# A nanobody against the Pyrobaculum DUF2283 domain-containing protein

The surface that this nanobody (VHH) covered on the Pyrobaculum DUF2283 domain-containing protein was mostly strands, rich in acidic side chains. A loop and the strand following it offered backbone groups for hydrogen bonding, and aromatic patches nearby offered room for nonpolar packing.

Target sequence: MVRRVQYDPEADILYILLREGPVEDTIEAGEDVFIELDEKGEVIGIEIWRASNVLESITQTIAARIRQELAR

Starting nanobody: EVQLVESGGGVVQPGRSLRLSCAASGFTFSSYAMHWVRQAPGKGLEWIGNINKGGSTNYNPSLKSLVTISRDDSTNTLYLQMNSLRAEDTAIYYCAKSDSSSPFRSLLDQGAYWGKGTLVTVSS

This is the structural model for those sequences.
């Protein structure tokens, strides 16, 4: 059974598998994001590097939104 | 048989540059993605980047501004240029042959071929 979401805490990588298959090519889709492609160019997986920073940013954004709503 | 021999390591001062080489034999070098990986003392493996068979590169986001990977298919040689070296760059540097261009899978795939590594020590 192939895992669809994996986190490697030592490397701080969040991996999301969208489709099974070999990875023919990888492209940088952002500063911390790689998109894995098969031979036909279809997406196999998504890698989010320094994933703890992304999670922290999301949490801080939610907290800021809540503070804005309470201040209205 | 697949052989990968890294060279160019040594002791360098912080702020300096260093170019590592990896001599490849025993396979059709131009047909494979090649990777650089390092291991600092007491740490796990850290992927530096790769270069695909078409020449496109992908880099570890934390190192992207400091490294450049190139290949010369006519001499079966892989290169790693490292700039502005820091003490934290002290590590054994390995080149690797893999069937996959995936950064994540290259860290997990035990089927890749690795060289013996070359030690880089950054010390004042």
């Amino acid at each position: 059974m192939v895992r669809r979401v994996q986190y490697d805490p030592e490397a701080d990588i969040l991996y999301i598998l969208l489709r099974e298959g070999p990875v023919e090519d990888t492209i940088e889709a952002g500063e911390d994001v790689f998109i894995e492609l098969d031979e036909k160019g279809e997406v196999i997986g998504i890698e989010i590097w320094r994933a703890s920073n992304v999670l922290e940013s999301i949490t801080q954004t939610i907290a800021a939104r809540i503070r804005q709503e309470l201040a209205r | 048989e697949v052989q990968l021999v890294e060279s160019g390591g040594g002791v360098v001062q912080p702020g300096r540059s260093l170019r590592l080489s990896c001599a490849a034999s025993g396979f059709t070098f131009s047909s494979y993605a090649m990777h650089w990986v390092r291991q600092a003392p007491g740490k796990g493996l850290e992927w530096i980047g790769n270069i695909n068979k078409g020449g496109s590169t992908n880099y570890n986001p934390s190192l992207k501004s400091l490294v450049t990977i190139s290949r010369d298919d006519s001499t079966n040689t892989l290169y790693l240029q490292m700039n502005s070296l820091r003490a934290e760059d002290t590590a054994i540097y390995y080149c690797a042959k893999s069937d996959s261009s995936s950064p994540f899978r290259s860290l997990l795939d035990q089927g890749a071929y690795w060289g013996k590594g070359t030690l880089v020590t950054v010390s004042s």

All structures and binding outcomes here were computed, and none came from an assay. Residues were numbered sequentially along each chain, without an antibody numbering scheme. Each mutant was made from and compared with the parent, meaning the best design up to that point, and its changes were discarded unless stated otherwise.

## CDR2 and CDR3 along the acidic strand

The first mutant combined G54->S, N58->H and P103->A, and was expected to be a weaker binder than the starting design. Binder N58 had hydrogen-bonded to the backbone of target T26 and rested against target T26 and F34. Binder P103 had lain among target T26, F34, E47 and W49, while binder G54 had no stable contact. The mutant could not be placed reliably, so its new contacts were unknown.

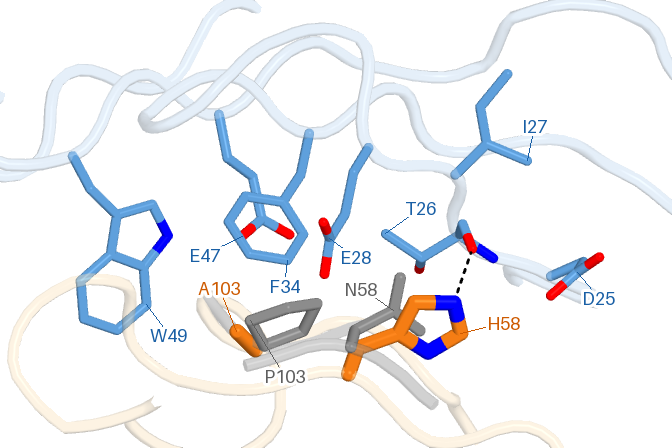
N58->H and P103->A near target T26, F34 and W49, with old side chains gray, new ones orange and target residues blue. These views use one predicted model apiece and draw its polar contacts as dashes; only those that persist from model to model count as bonds in the text.

Together, F29->I, S101->D and P103->I were predicted to be deleterious. Binder F29, in CDR1, had no steady partner, but binder S101 had hydrogen-bonded to the backbone of target E24, D25 and T26. Two CDR3 contact residues were replaced at once, and without a dependable model neither could be blamed.

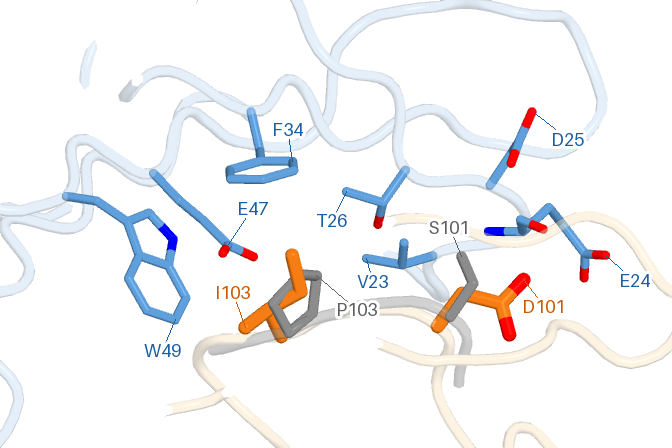
S101->D and P103->I beside target D25, T26, F34 and W49.

Pairing T57->R with S101->D was also expected to give a weaker binder. Binder T57 had only grazed target E28, whereas binder S101 had held a network of hydrogen bonds. Disturbing that network may have been costly in this parent, but no trustworthy complex emerged, and the arginine could also have been responsible.

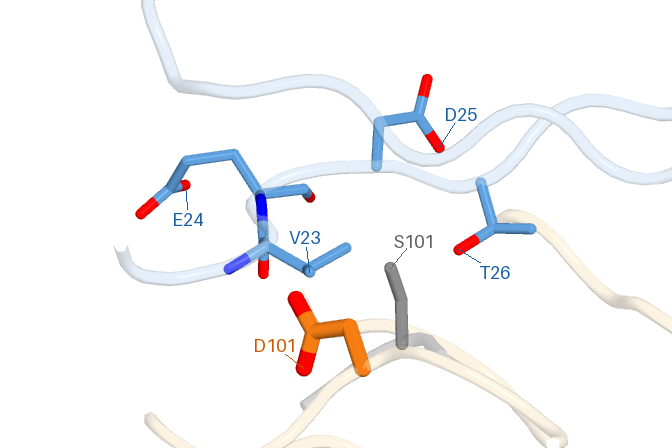
S101->D beside target V23, E24, D25 and T26.

The mutant with S100->G, P103->L and R105->F was predicted to be a weaker binder. Binder R105 had hydrogen-bonded to the backbone of target G21 and leaned on target V23, which binder S100 just reached. Adding glycine while removing proline may have loosened CDR3, and phenylalanine could not replace arginine's side-chain hydrogen bonding. The binding geometry remained uncertain.

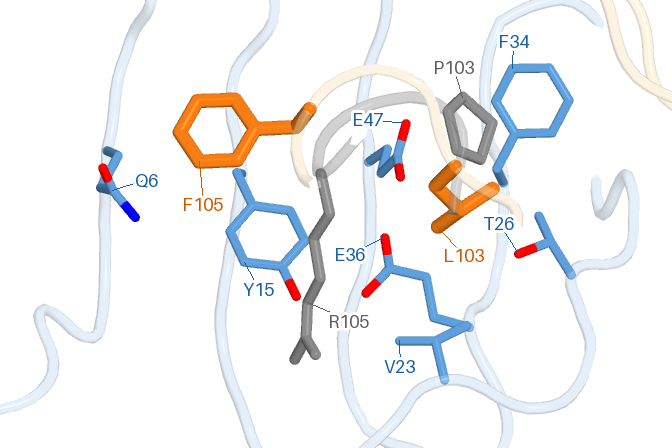
R105->F and P103->L, laid onto the parent's pose, near target Y15, V23, T26 and F34.

## The flanking loop, the aromatic patch and the CDR2 salt bridge

N52->W, K53->E and R105->H were predicted to be deleterious as a set. Binder N52 had hydrogen-bonded to target D25, binder K53 had formed a salt bridge with target E24, and binder R105 had reached the target loop at G21. The charge reversal plausibly turned attraction into repulsion, although there was no reliable structure to support this.

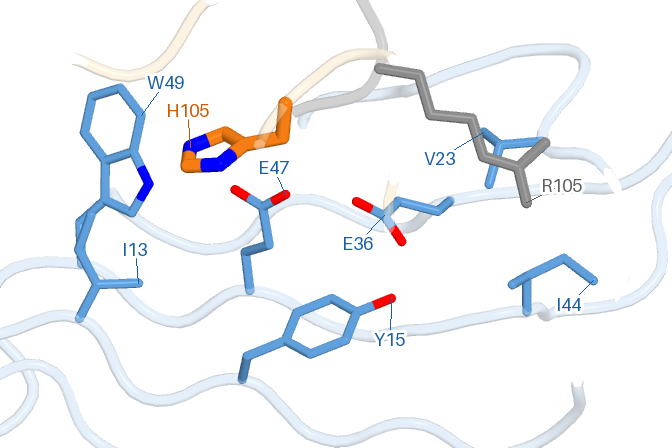
R105->H near target Y15, V23, E36 and I44.

With F104->R and S106->L, the nanobody was expected to be a weaker binder. Binder F104 had nestled against target Q6, I13, Y15 and E47, with its backbone bonded to that glutamate, while binder S106 had no lasting contact. Losing an aromatic ring from a partly nonpolar patch seemed the likelier cause, though the mutant's placement was unresolved.

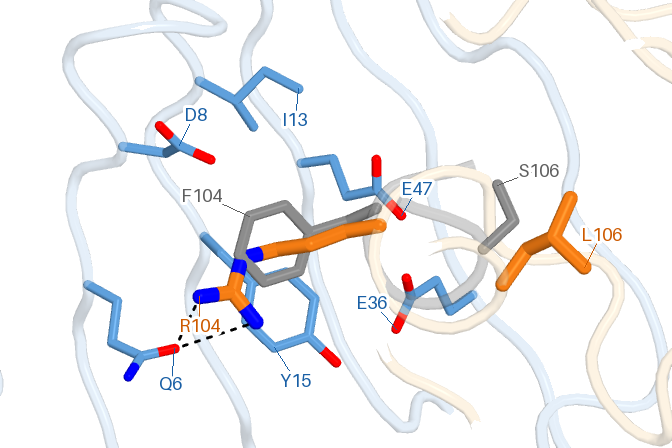
F104->R and S106->L near target Q6, I13, Y15 and E47.

The CDR2 changes N52->E, K53->H and T57->K were predicted to be deleterious. They put an acid where the binder had met target D25 and swapped the lysine facing target E24 for a mostly neutral histidine. A new lysine near target E28 apparently did not compensate, but with no credible model this was an inference from charge alone.

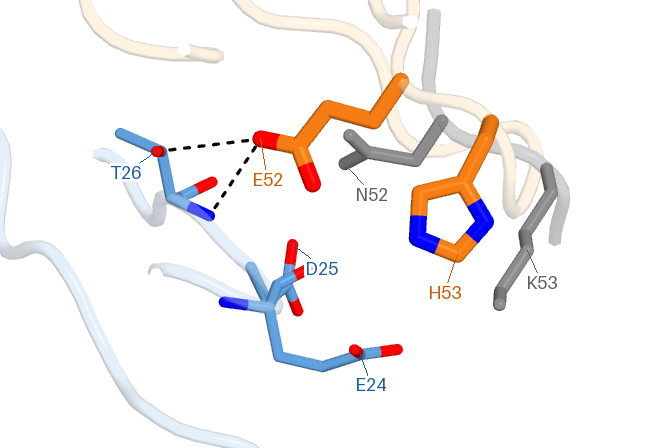
N52->E and K53->H facing target E24, D25 and T26.

The mutant carrying N52->H, S100->D and S101->T was expected to be a stronger binder, and it became the parent. Binder H52 gave up the hydrogen bond to target D25 and only brushed the strand, while binder D100 touched target V23 as lightly as serine had. Binder T101 traded the serine's network for a bond to the backbone of target V23. Elsewhere, binder R105 gained packing against target Y15, and binder P103 lost it against target W49. These contacts did not explain the gain.

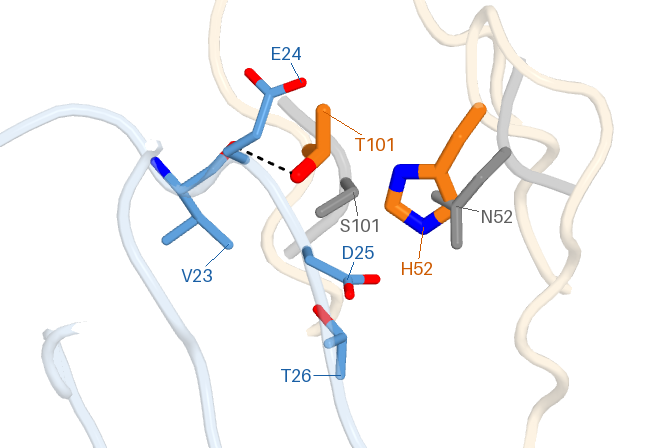
S101->T and N52->H beside target V23, E24, D25 and T26.

## The CDR3 tip and its neighbours

Y59->D with P103->N was predicted to be strongly deleterious. Binder Y59 had skimmed target E28 and F34, and binder P103 had sat against target T26, F34 and E47. The complex could not be modelled with confidence, but small polar groups seemed poorly suited to the area around target F34, as did an added acid near target E28.

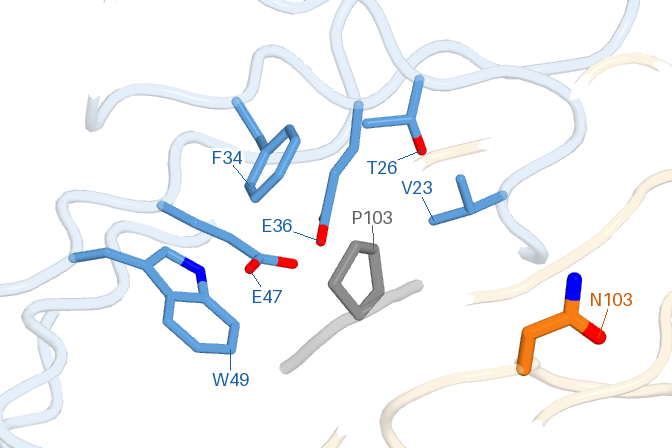
P103->N, laid onto the parent's pose, among target T26, F34, E47 and W49.

Combining S102->M, R105->Q and L108->K was expected to make a much weaker binder. Binder S102 had hydrogen-bonded to target E36 and E47, which methionine's bulkier, nonpolar side chain could not do. Binder R105 had contacted target Y15 and G21, and binder L108 had no regular partner. Removing a hydroxyl between two acids was a plausible cause, though the new contacts could not be established.

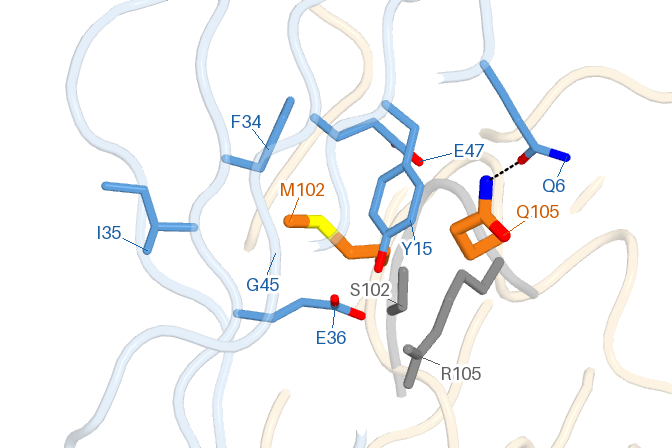
S102->M and R105->Q near target Y15, F34, E36 and E47.

The pair Y59->F and R105->Y was predicted to be deleterious. The first change only removed a hydroxyl from a marginal contact, while the second replaced the arginine that lay against target Y15 and bonded to the backbone of target G21. No firm pose was found. Every mutant lacking binder R105 had fared worse, suggesting a preference for its long, positive side chain, but none changed it alone.

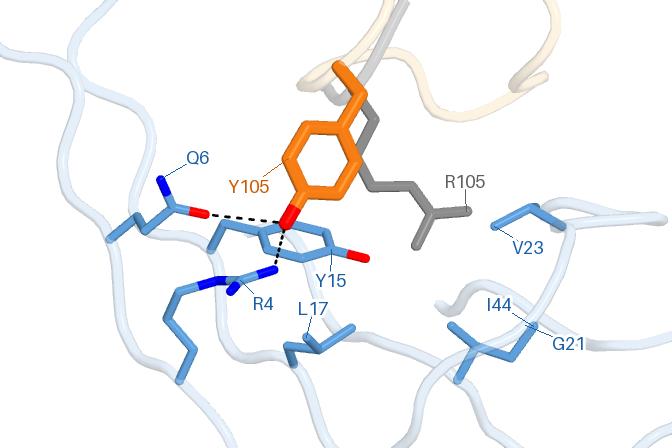
R105->Y near target Y15, L17, G21 and V23.

G54->S and T101->D were together predicted to be beneficial, and both were carried forward. Binder position 54 had no stable contact before or after. Where threonine had bonded only to target V23, binder D101 paired backbone to backbone with that valine, lay against target D25 and hydrogen-bonded with target T26. Binder H52 now bonded to the backbone of target E24 and pressed on target D25, and binder D100 settled onto target V23, although binder R105 left target Y15.

The closer fit may have outweighed repulsion between binder D101 and target D25. Aspartate at this position had appeared in two discarded mutants, so its value probably depended on the surrounding residues or had been masked by the accompanying changes.

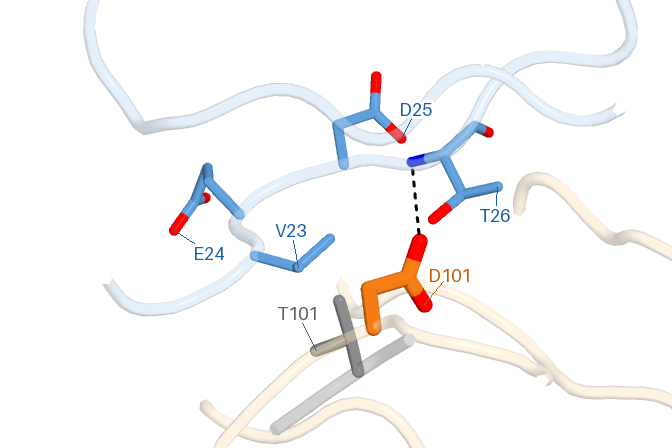
T101->D beside target V23, E24, D25 and T26.

## The contacts around target T26 and F34

The mutant with H52->N and N58->H was expected to be a much weaker binder. Back as asparagine, binder residue 52 lost its bond to target E24 and scarcely reached target D25. Binder H58 kept the old contacts with target T26 and F34 and added packing and a hydrogen bond with target E28, while binder G44 in the framework lost its bond to target E10. The contacts pointed toward position 52 as the cost, without isolating it.

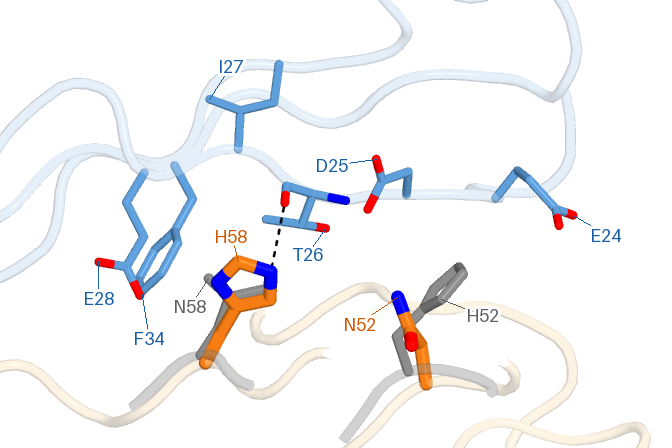
N58->H and H52->N along target E24, D25, T26, E28 and F34.

N58->H, P103->A and L108->Q were predicted to be deleterious in combination. Binder H58 again bonded to target E28, but this time lost the backbone of target T26. Of the proline's contacts, binder A103 kept only target W49, and binder Q108 made glancing contact with target Q6 and D8. Binder H52 also slipped off target D25, suggesting a looser hold on the strand.

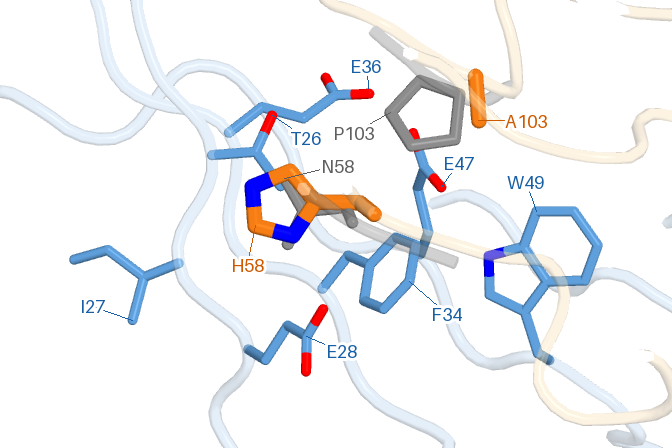
N58->H and P103->A near target T26, E28, F34 and W49.

N58->H and P103->A on their own were expected to yield a much weaker binder. Both replaced residues that had covered target T26 and F34, and no convincing complex was obtained. This mutant differed from the previous one only in lacking L108->Q, so the glutamine appeared to have softened the loss in that setting.

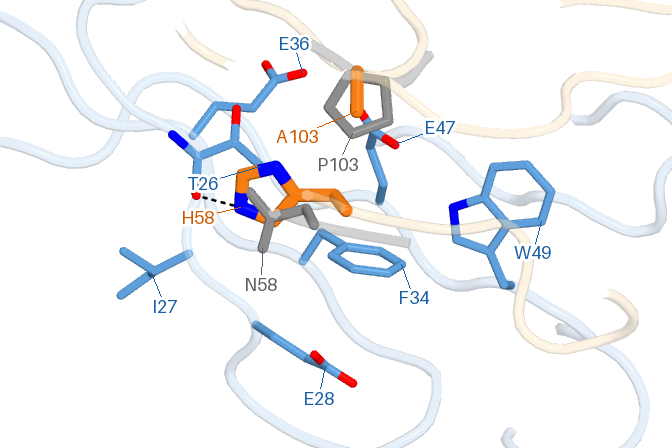
N58->H and P103->A with target T26, F34, E47 and W49.

## The surface from target V23 to W49

A33->S with D100->S was predicted to be strongly deleterious. Binder A33, in CDR1, had no persistent contact, whereas binder D100 had rested on target V23. The aspartate may have helped seat CDR3, but the mutant had no reliable pose, and an indirect effect from CDR1 remained possible.

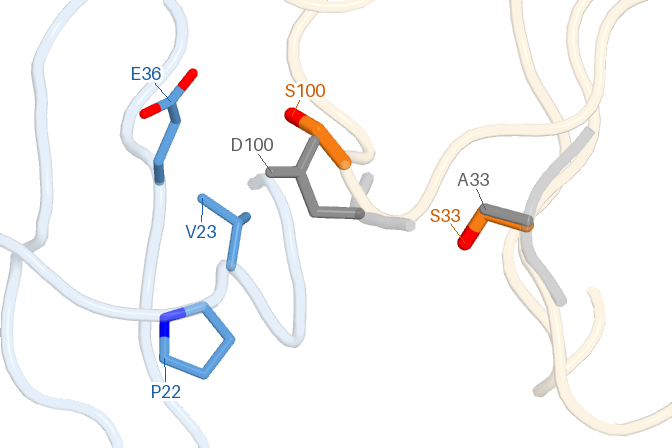
D100->S and A33->S with target P22, V23 and E36.

Joining N58->H to D100->S was likewise expected to produce a much weaker binder. The changes replaced the asparagine bonded to target T26 and the aspartate against target V23, and the resulting arrangement was unclear. Both had featured in other losing mutants, so either could have contributed.

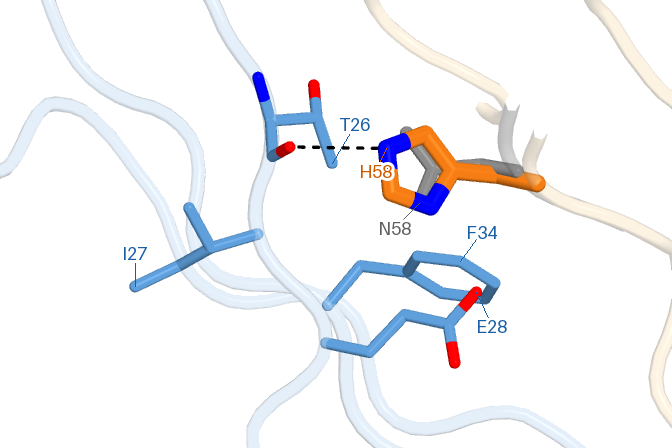
N58->H beside target T26, I27, E28 and F34.

P103->A with S106->L was predicted to be beneficial, and this mutant became the parent. Binder A103 retained packing against target W49 but gave up target T26, F34 and E47, and binder L106, like the serine before it, had no steady contact. Binder W47 also lost target F34, and binder D101 lost its bond to the backbone of target T26. These losses offered no explanation for the improvement. Every earlier mutant with P103->A had also carried N58->H, so those results had not ruled out alanine itself.

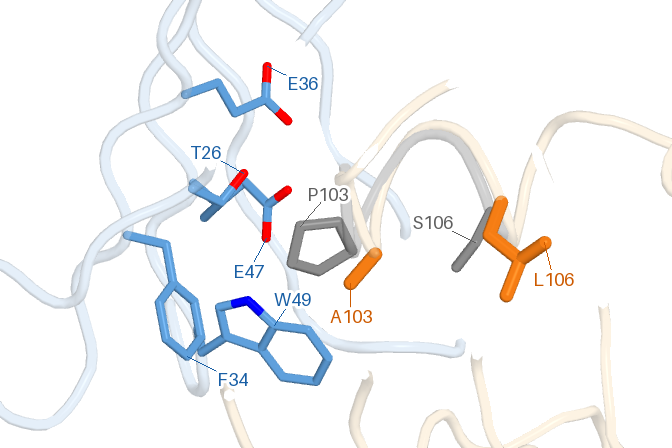
P103->A and S106->L with target T26, F34, E47 and W49.

Returning to serines through D100->S and D101->S was expected to give a weaker binder. Binder D100 had packed against target V23 and bonded to its backbone, but serine hardly reached it. Binder S101 kept the aspartate's main contacts, removed the like charge beside target D25 and added a bond to the backbone of target E24. Binder H52 and N58 also gained contacts, with target E24 and T26 respectively. Since the prediction still worsened, the lost grip on target V23 seemed the likeliest cause.

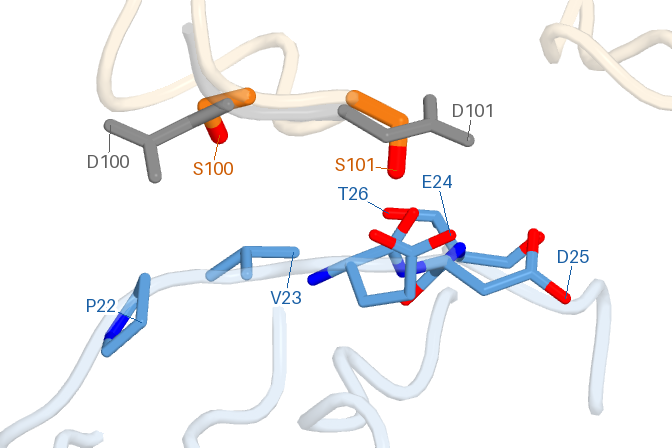
D101->S and D100->S beside target V23, E24, D25 and T26.

## The whole interface

The best design carried N52->H, G54->S, S100->D, S101->D, P103->A and S106->L. It was expected to be a much stronger binder than the starting nanobody, and its interface was modelled with moderate confidence.

Final sequence: EVQLVESGGGVVQPGRSLRLSCAASGFTFSSYAMHWVRQAPGKGLEWIGNIHKSGSTNYNPSLKSLVTISRDDSTNTLYLQMNSLRAEDTAIYYCAKSDDDSAFRLLLDQGAYWGKGTLVTVSS

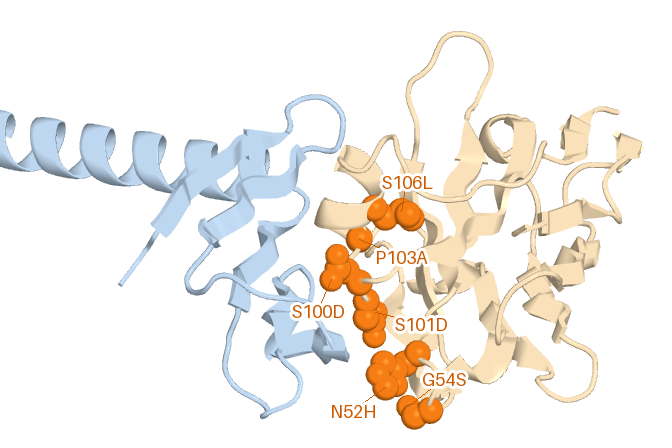
The final complex, with the target pale blue, the binder pale orange and side chains that differ from the start as orange spheres.

The predictions favored a binder that hydrogen-bonded along the target backbone from G21 to T26, using histidine at binder position 52, asparagine at 58, aspartates at 100 and 101, and arginine at 105. Acids at 100 and 101 were accommodated despite the target's negative charge. Elsewhere, the favored design met target acids with complementary groups: binder K53 and K64 formed salt bridges with target E24 and E28, and the small hydroxyl side chain of binder S102 bridged target E36 and E47.

For packing, the models favored aromatic binder F104 against target I13 and Y15, and a compact nonpolar residue at binder position 103, which joined binder W47, N60 and P61 around target W49. Binder S54 and L106 were carried along with no evident role in contact.

The predictions disfavored mutants that introduced histidine at binder position 58, put leucine, isoleucine or asparagine at 103, reverted binder H52 or D100, or replaced binder K53, S102, F104 or R105. Because every mutant combined several changes, the best-supported warnings were those that recurred, particularly against N58->H, D100->S and the loss of binder R105.